The target is the MutT/Nudix family protein from Geomicrobium, possibly a single domain of it.

Target sequence: MSQQKVTAYITREYAGETQLLTLTSEDTNWAGVEVPGGTVDPGETLEQALYREIAEESGICKNQLTLVKYLGHNTYQSRTTQEIMIRHNYHLIFTGDSKHVFTHSVESNDIDHGWLYHYEWKTIYNKHVIKLADKLQPGLVELYKLL
Starting binder design, 91 residues: MSRSNETPAERAIRFKAVRKFRKAAIEFLKSAEGTEEEQKAQLKAKFEELAEAEGVKNIEDVYDDLIEILDEYPNDEIDKVLRMLMEIRGQ

A model of the two together, with the target as the first chain:
């Protein structure tokens, strides 16, 4: 059975520009620039996991979001377990108020509890200049097709 | 990450240790010298020191947690740390 993951590509309109919510941690040299996401727990639907991970990692609540489109999935094989991992990518629009940068401490029942994430809304330009961690680039490519 | 027969207090200790192991691995790679075997031995000794200081019940659980976390990051520096961790775990 494959392990499933969800990934949130959250955009907003600000001052006439489309911006993507990105994050970094103290492990930036390892992790690179990321977007919210994580593993689907037993018994969760993909959408339940999506909103849970966004809330845990960013503090952004479901009522501040509109789910726009499923962007598809990508697969990879774990180097350590040989399990096939399936990453489901989603586009959401943020409809709340947010600072250009903010920090959130993860609140979860898992290993990432207490991790500090630094968030930034990055402007999406005509020639895209946002570089995410390699595992997250496929979803970004799909997002760009919609913008 | 759940472990069999683990209390919430023991889980909190394990989670804290994993975070410290991760930070130690990052710092170690920045300054590590010697052969890969010498580096692996130094890293193992550091992990054992941290595990004792934190009161970890089972160091193997901490290794397994860190390995799972690092598996998410396919780059050369992480590949090296992951390989060393898997070798230490297999001892």
């Amino acid at each position: 059975m494959s392990q499933q993951k969800v990934t949130a590509y959250i955009t907003r309109e600000y001052a006439g520009e489309t911006q993507l919510l990105t994050l970094t941690s103290e492990d930036t040299n390892w992790a690179g620039v990321e977007v919210p996401g994580g593993t689907v727990d037993p018994g969760e639907t993909l959408e339940q996991a999506l909103y849970r991970e966004i809330a845990e990692e960013s503090g952004i609540c479901k009522n501040q979001l509109t789910l726009v489109k499923y962007l598809g999935h990508n697969t990879y094989q774990s180097r350590t377990t040989q399990e096939i991992m399936i990453r489901h990518n989603y586009h959401l629009i943020f409809t709340g108020d947010s600072k250009h940068v903010f920090t959130h401490s993860v609140e979860s029942n898992d290993i990432d509890h207490g991790w500090l994430y630094h968030y930034e809304w990055k402007t999406i330009y005509n020639k895209h200049v946002i570089k995410l961690a390699d595992k997250l680039q496929p979803g970004l490519v799909e997002l760009y097709k919609l913008l | 990450m759940s472990r069999s027969n683990e209390t919430p207090a023991e889980r909190a200790i394990r989670f804290k240790a994993v975070r410290k192991f991760r930070k130690a691995a990052i710092e170690f790679l920045k300054s590590a010298e010697g052969t890969e075997e010498e580096q692996k031995a130094q890293l193992k000794a550091k992990f054992e020191e941290l595990a004792e200081a934190e009161g970890v019940k089972n160091i193997e659980d901490v290794y397994d947690d860190l390995i799972e976390i690092l598996d998410e990051y396919p780059n050369d520096e992480i590949d090296k740390v992951l390989r060393m961790l898997m070798e230490i775990r297999g001892q």

All structures and outcomes here are computed; a better or worse result means a predicted change in binding, not a measured one.

The first variant carries R22V + I78F + L82T on the starting design, which is the first incumbent. The modelled interface holds level, and the incumbent stays. On binder helix 1, R22 packs on target D27 and W115 and forms a salt bridge with D27; V22 touches W30 instead. On helix 4, F78 still packs on W30 as I78 did, while T82 keeps R79 but loses T80. Binder L70 and D71 also lose some contacts. A plausible reading is that the new nonpolar contact at position 22 offsets part of these losses, but the three substitutions cannot be separated.

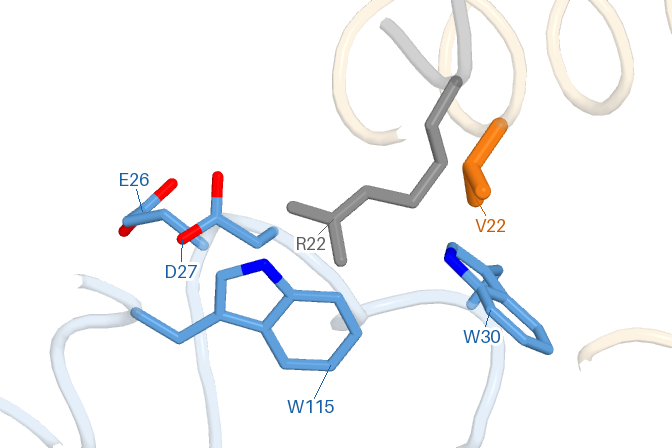
Close-up of R22V near target residues E26, D27, W30 and W115, with the old side chain in gray, the new one in orange and the target's residues in blue. These views use one predicted model apiece and draw its polar contacts as dashes; the text goes by what most predictions agree on, which may be fewer bonds.

Next comes R19L alone, also on helix 1. Again the modelled interface barely shifts, and the incumbent is kept. The side chain of R19 hydrogen-bonds to the backbone of target G114 and packs on W115. L19 gives up the hydrogen bond but still packs on W115, and binder R22 loses its packing on D27. Retained nonpolar contact with the tryptophan probably makes up for the lost polar one.

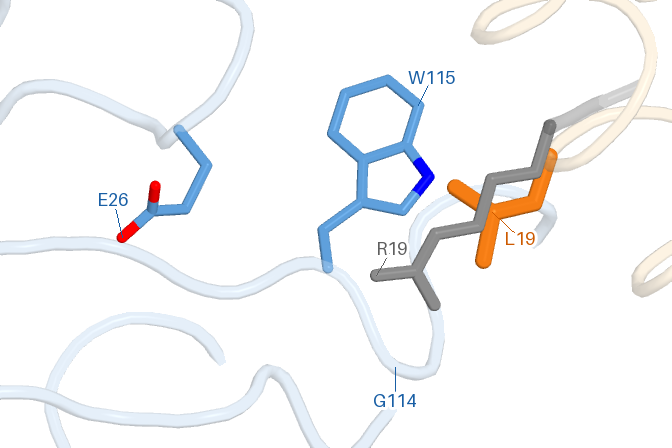
Close-up of R19L near target residues E26, G114 and W115.

The following variant is L70R, a single substitution on helix 3. The modelled interface deteriorates greatly, so the incumbent stands. L70 packs on target W30, and its backbone hydrogen-bonds to R79. With arginine there, the prediction settles on no reliable placement, so the new contacts cannot be read. The likely problem is a long, positively charged side chain replacing a nonpolar one close to the target's own positive R79.

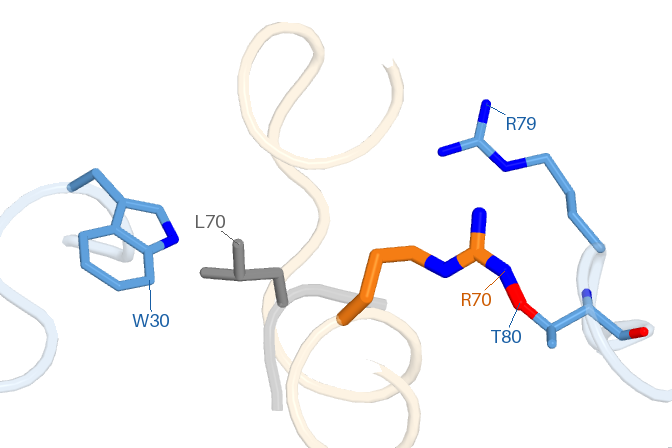
Close-up of L70R near target residues W30, R79 and T80.

L70K puts the other long, positively charged residue at the same position. The modelled interface deteriorates, plainly though less severely than with arginine, and the incumbent remains. The starting contacts are the same: leucine packing on target W30 and a backbone hydrogen bond to R79. Once more the binder's placement is too uncertain to interpret. Lysine brings the same probable conflict, a charge where a nonpolar side chain had been, with R79 nearby.

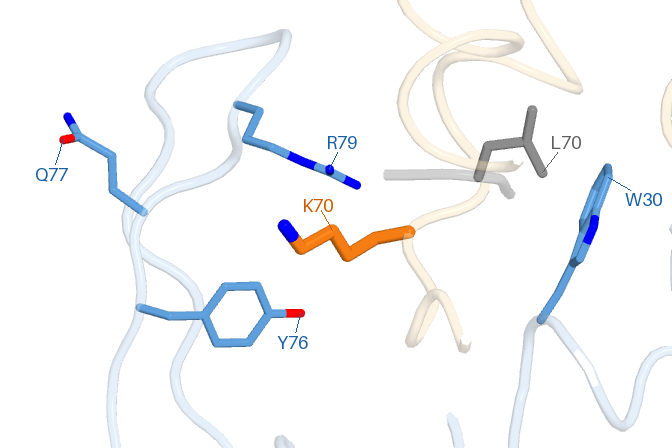
Close-up of L70K, laid onto the earlier design's pose, near target residues W30, Y76, Q77 and R79.

D76N changes one residue on helix 4. The modelled interface improves, and this variant becomes the incumbent. D76 has no steady target contact. N76 packs on target D134, its backbone hydrogen-bonds to D134, and its side chain hydrogen-bonds with D134 and K135. Neighboring P74 gains packing on E34 and A133 and a backbone-to-backbone hydrogen bond with D134. Some contacts go, including the salt bridge between binder E72 and target K135. Removing a negative charge beside negative D134, while keeping a polar side chain, probably lets this end of the binder settle closer.

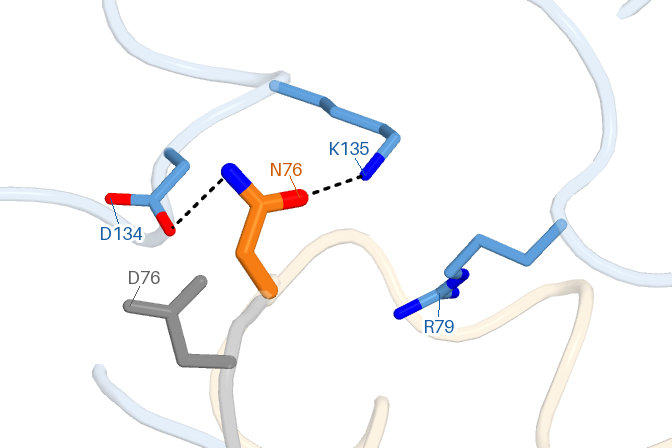
Close-up of D76N, with the old binder laid onto the new pose, near target residues R79, D134 and K135.

On that incumbent, a variant combines V18E + D65G + L70M. The modelled interface deteriorates greatly, and nothing is carried forward. V18 on helix 1 and D65 on helix 3 both pack on target I111, while L70 packs on W30 and hydrogen-bonds to R79 through its backbone. The prediction gives no dependable pose for the new residues. A charged glutamate facing nonpolar I111 is a likely contributor, but the variant does not show how much each substitution costs.

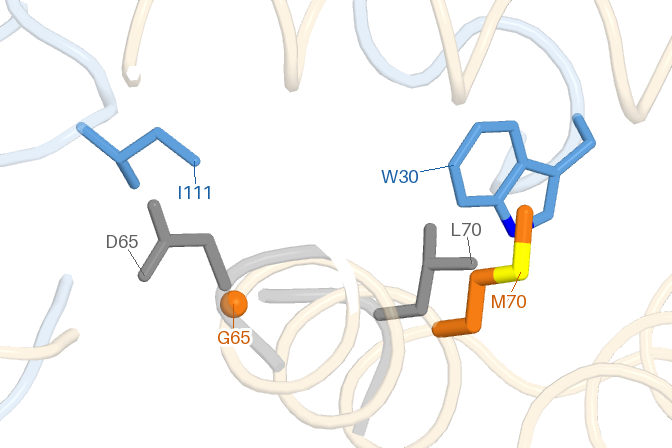
Close-up of L70M and D65G near target residues W30 and I111.

Another triple follows: R22Q + D71L + N76W. The modelled interface again deteriorates by a wide margin, leaving the incumbent in place. R22 forms salt bridges with target E26 and D27. D71, on helix 3, hydrogen-bonds with S78 and T80, bonds to the backbones of R79 and T80, and pairs its charge with R79. N76 holds D134 and K135. None of the replacements has a pose firm enough to read. Leucine cannot supply the polar and charged contacts of D71, which may account for part of the loss.

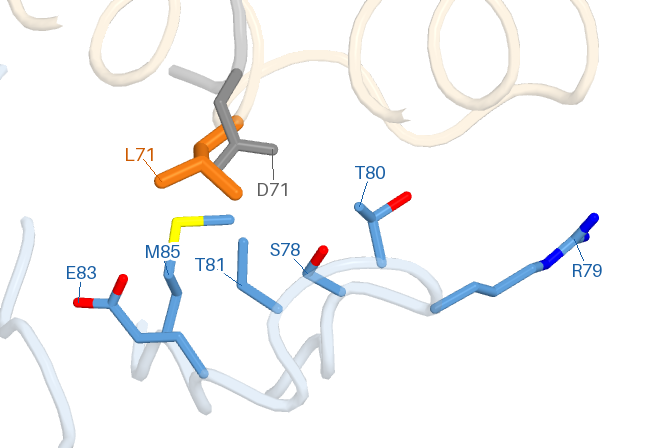
Close-up of D71L near target residues S78, R79, T80, T81, E83 and M85.

Y73D is a single substitution in the loop between helices 3 and 4. The modelled interface improves, and D73 joins the incumbent. Y73 packs on target W30 and A31, and its backbone hydrogen-bonds to R79. D73 keeps the backbone bond but drops the aromatic packing and lies near E34, which has the same charge. Elsewhere, binder R19 gains a salt bridge with target D27, while D71 exchanges its salt bridge with R79 for packing on it. These contacts do not clearly explain the gain.

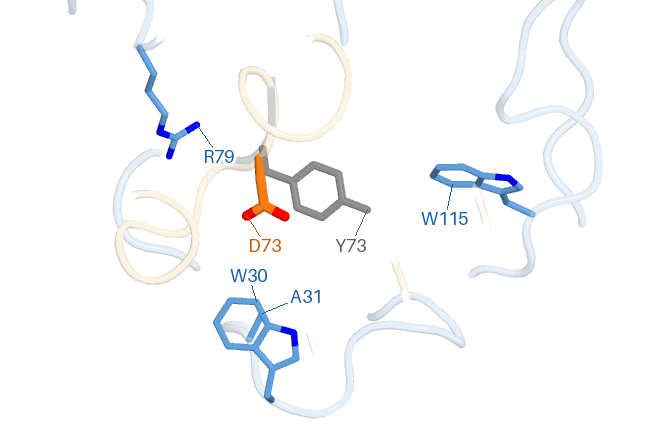
Close-up of Y73D near target residues W30, A31, R79 and W115.

I67V + E72K + N76Q are tried together. The modelled interface deteriorates, and the incumbent is unchanged. V67 packs on target T80, which I67 only grazes, and Q76 keeps the contacts N76 has with D134 and K135. At position 72 on helix 3, glutamate forms a salt bridge with target K5; lysine makes only slight contact with Q3, K5, T39 and R79. Binder R22 also loses its salt bridge with D27. Setting a positive charge beside K5 and R79 is the likeliest fault, although the trio leaves this unproven.

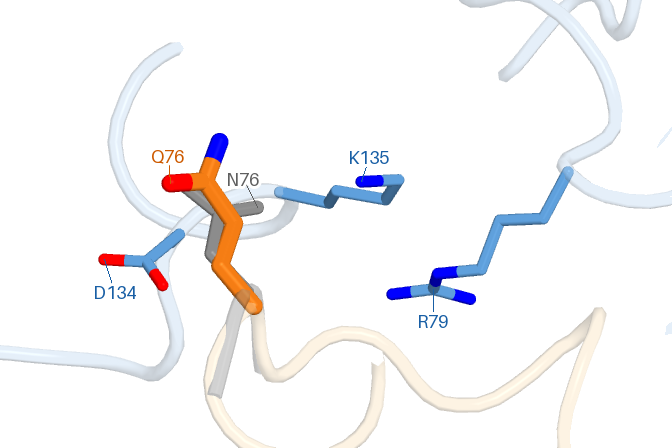
Close-up of N76Q near target residues R79, D134 and K135.

The next variant holds M1F + E72N + I78V. The modelled interface improves, and all three substitutions carry forward. F1 still packs on target I111 but loses the backbone hydrogen bond to D110. N72 replaces the salt bridge to K5 with a hydrogen bond and packing on the same lysine. V78 keeps I78's contact with W30. Binder N75 gains a hydrogen bond to E34, while R19 and R22 each lose a salt bridge. Asparagine's polarity may suit K5 without needing a full charge, but the gain belongs to the group.

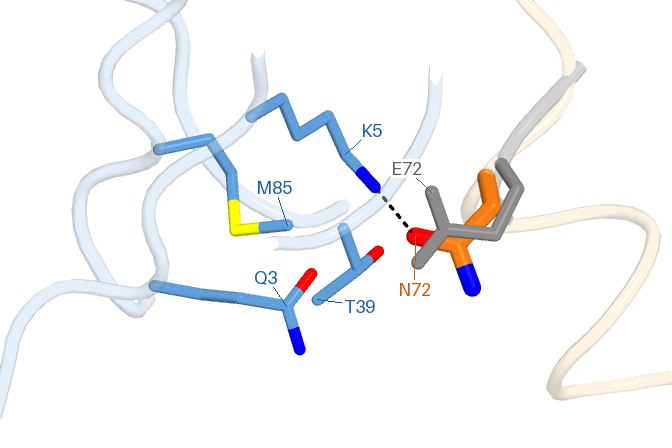
Close-up of E72N near target residues Q3, K5, T39 and M85.

I67Y + N75V + V78I comes next, the last of these returning position 78 to its original residue. The modelled interface deteriorates greatly, and the incumbent holds. The side chain of N75, in the loop before helix 4, hydrogen-bonds to the backbone of target G32 and to E34, and the residue packs on A133. V75 loses those contacts and gains only W30, keeping the backbone bond to R79. Y67 merely grazes T80, and I78 still packs on W30. Valine is nonpolar and small, so it probably repays too little of what asparagine gave, though the other changes may also matter.

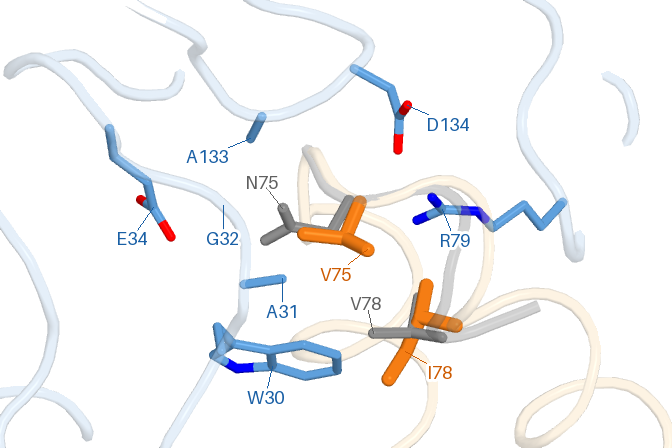
Close-up of N75V and V78I near target residues W30, A31, G32, E34, R79, A133 and D134.

F15L + I69M + P74L alters three nonpolar positions. The modelled interface deteriorates greatly, and the incumbent stays. L15 keeps target I111 but loses D110, and M69 retains both I111 and W115. L74 swaps packing on A133 for K135, still touches E34 and L136, and preserves the backbone-to-backbone bonds with D134 and K135. Less contact from the smaller side chain at position 15 may contribute, but so many contacts survive that they do not explain the size of the fall.

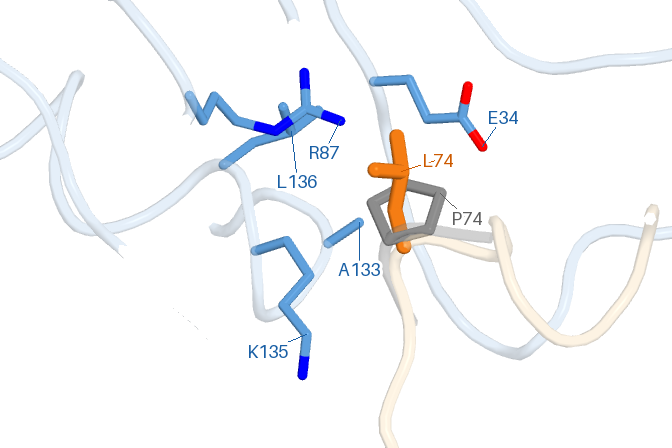
Close-up of P74L near target residues E34, R87, A133, K135 and L136.

In the variant L70Y + D71N + L82Q, the modelled interface deteriorates, and the incumbent is retained. Y70 has no steady target contact, losing the backbone hydrogen bond to R79. D71 engages S78, R79 and T80 through several hydrogen bonds and packing; N71 keeps a hydrogen bond and packing with T80, plus a backbone bond to Y76. Q82 packs on R79 but no longer on T80. The loss of aspartate's negative charge beside R79 is a reasonable suspect, with the blame still shared among three substitutions.

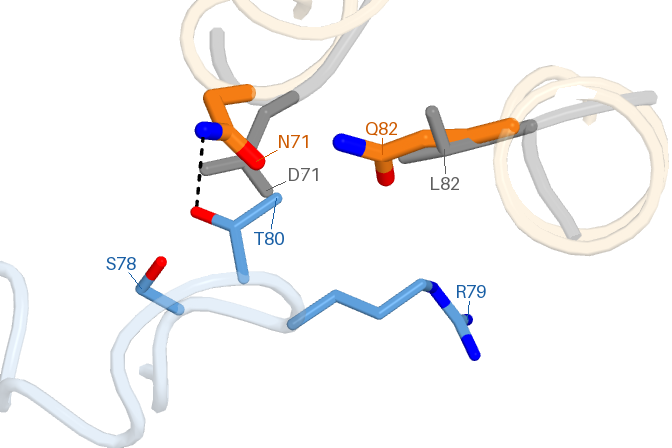
Close-up of D71N and L82Q near target residues S78, R79 and T80.

F1M + L29G + N75F restores the original residue at position 1 and changes two others. The modelled interface improves, and the variant becomes the incumbent. M1 regains its backbone hydrogen bond to target D110 and still packs on I111. Position 29, on helix 1, has no steady target contact before or after. F75 gives up the side-chain hydrogen bonds of N75 but packs on W30, G32, V33, E34 and A133, keeping its backbone bond to R79. The broad contact of a large aromatic side chain probably helps, though the improvement cannot be assigned to it alone.

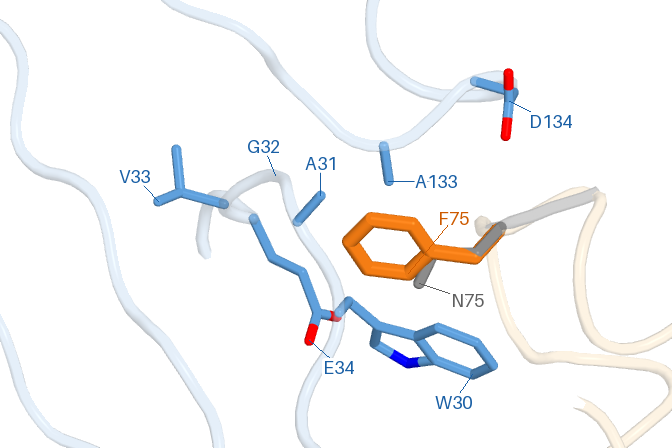
Close-up of N75F near target residues W30, A31, G32, V33, E34, A133 and D134.

F15Y + R19L + L82R is tried on this incumbent. The modelled interface deteriorates greatly, so none of the three is kept. F15 packs on target D110 and I111; R19 now packs on D27 and W115 and forms a salt bridge with D27; L82 packs on R79 and T80. The replacements have no trustworthy placement. Arginine at 82 would bring like charge near R79, a probable cost. R19L made little difference alone, but that was in a design where R19 lacked the D27 salt bridge.

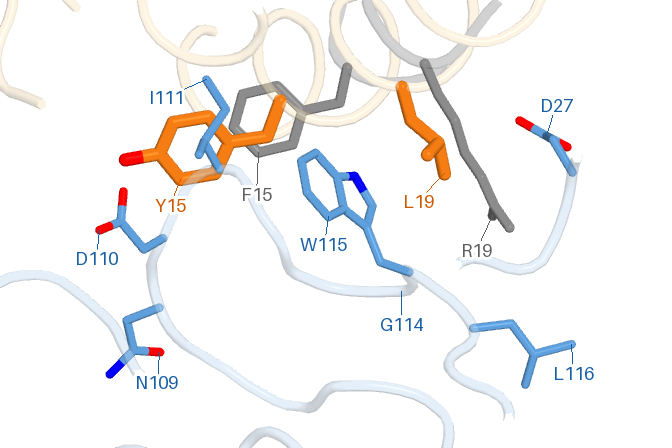
Close-up of R19L and F15Y near target residues D27, N109, D110, I111, G114, W115 and L116.

With D65L + F75Y + V78Y, the modelled interface deteriorates greatly, and the incumbent persists. L65 still packs on target I111. Y75 touches only A31 and A133 and loses the backbone bond to R79, while Y78 has no steady contact in place of V78's packing on W30 and R79. Farther away, M1 loses both of its contacts and F15 loses D110. The added bulk and polarity of the two tyrosines may fit this surface poorly, but their effects are not separated.

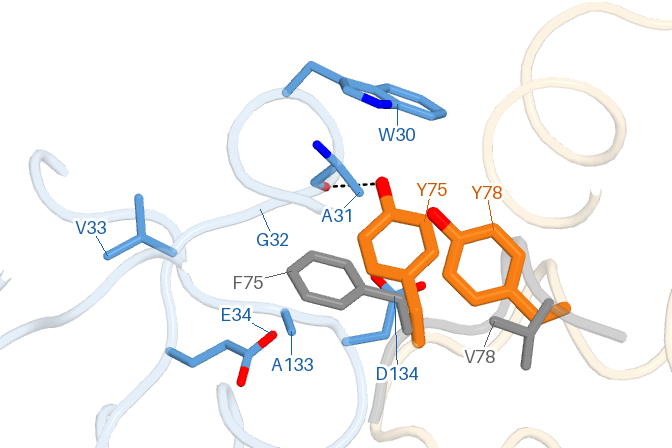
Close-up of F75Y and V78Y near target residues W30, A31, G32, V33, E34, A133 and D134.

Another variant has F15M + D73G + M86R. The modelled interface deteriorates greatly, and the incumbent is untouched. F15 packs on target D110 and I111, the backbone of D73 hydrogen-bonds to R79, and M86 on helix 4 packs on T80. No reliable pose emerges for the new side chains. Swapping nonpolar M86 for charged arginine, and losing the aromatic ring at 15, are both possible causes.

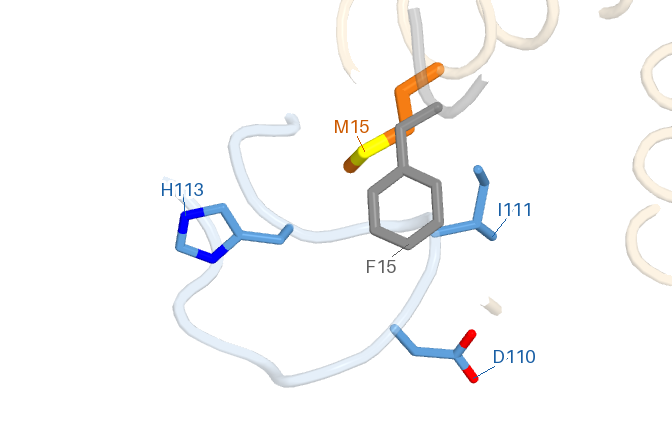
Close-up of F15M near target residues D110, I111 and H113.

F75V tests position 75 by itself. The modelled interface deteriorates greatly, and F75 remains in the incumbent. V75 still packs on target W30 and A133 and keeps the backbone bond to R79, but contact with G32, V33 and E34 disappears. D73 again lies near like-charged E34, and binder K30 loses its hydrogen bond to the backbone of N29. Valine is probably too small to cover the surface that phenylalanine reaches.

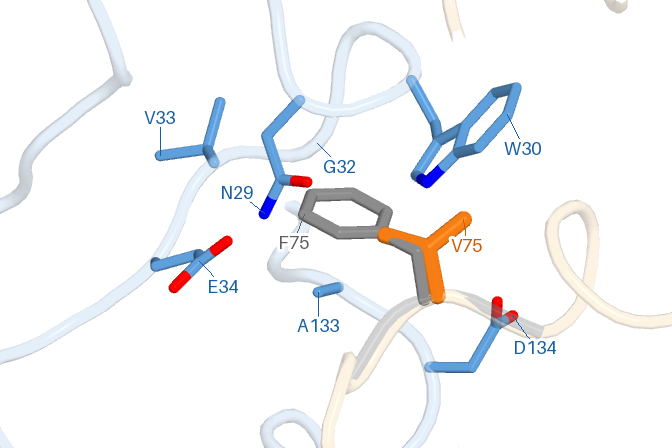
Close-up of F75V near target residues N29, W30, G32, V33, E34, A133 and D134.

The best design overall is therefore the incumbent adopted with F1M + L29G + N75F. It differs from the start by L29G, E72N, Y73D, N75F, D76N and I78V, and its predicted binding is far better.

Best design: MSRSNETPAERAIRFKAVRKFRKAAIEFGKSAEGTEEEQKAQLKAKFEELAEAEGVKNIEDVYDDLIEILDNDPFNEVDKVLRMLMEIRGQ

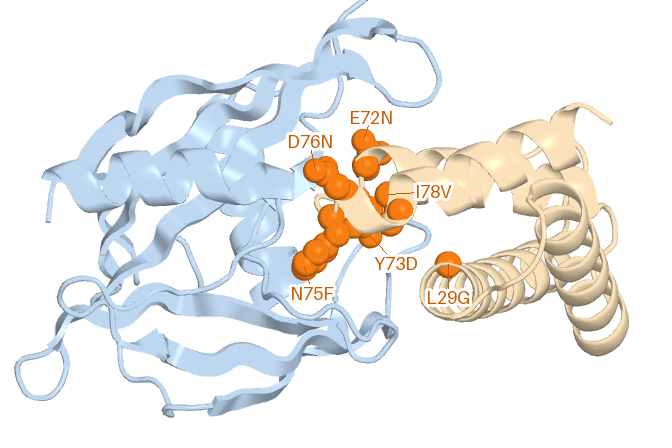
The whole final complex, with the target in pale blue, the binder in pale orange and the side chains that differ from the start as orange spheres.

The predictions favor a binder that covers three connected areas of this target. Around target W30 to E34 and A133, position 75 wants a phenylalanine: valine alone is far worse, and tyrosine appears only in a losing group. Beside D134 and K135, position 76 favors asparagine over aspartate; glutamine and tryptophan there came only in losing groups. At I111 and W115, nonpolar V18, F15 and I69 form the contact. Every change tried at 15 accompanied a large loss, but never by itself.

Around R79, position 70 should stay leucine, since arginine and lysine each do worse alone. D71 offers negative charge and hydrogen bonds, and both of its replacements sat in losing groups. L82 and M86 supply nonpolar contact, with the case against arginine at either still resting on combinations. Near K5, position 72 seems to accept glutamate or asparagine, while lysine is doubtful. Aspartate at 73 is favored over tyrosine for reasons the contacts leave open. Above all, the predictions advise against adding positive charge near R79, or trading broad nonpolar contact at the W30 loop for a smaller side chain.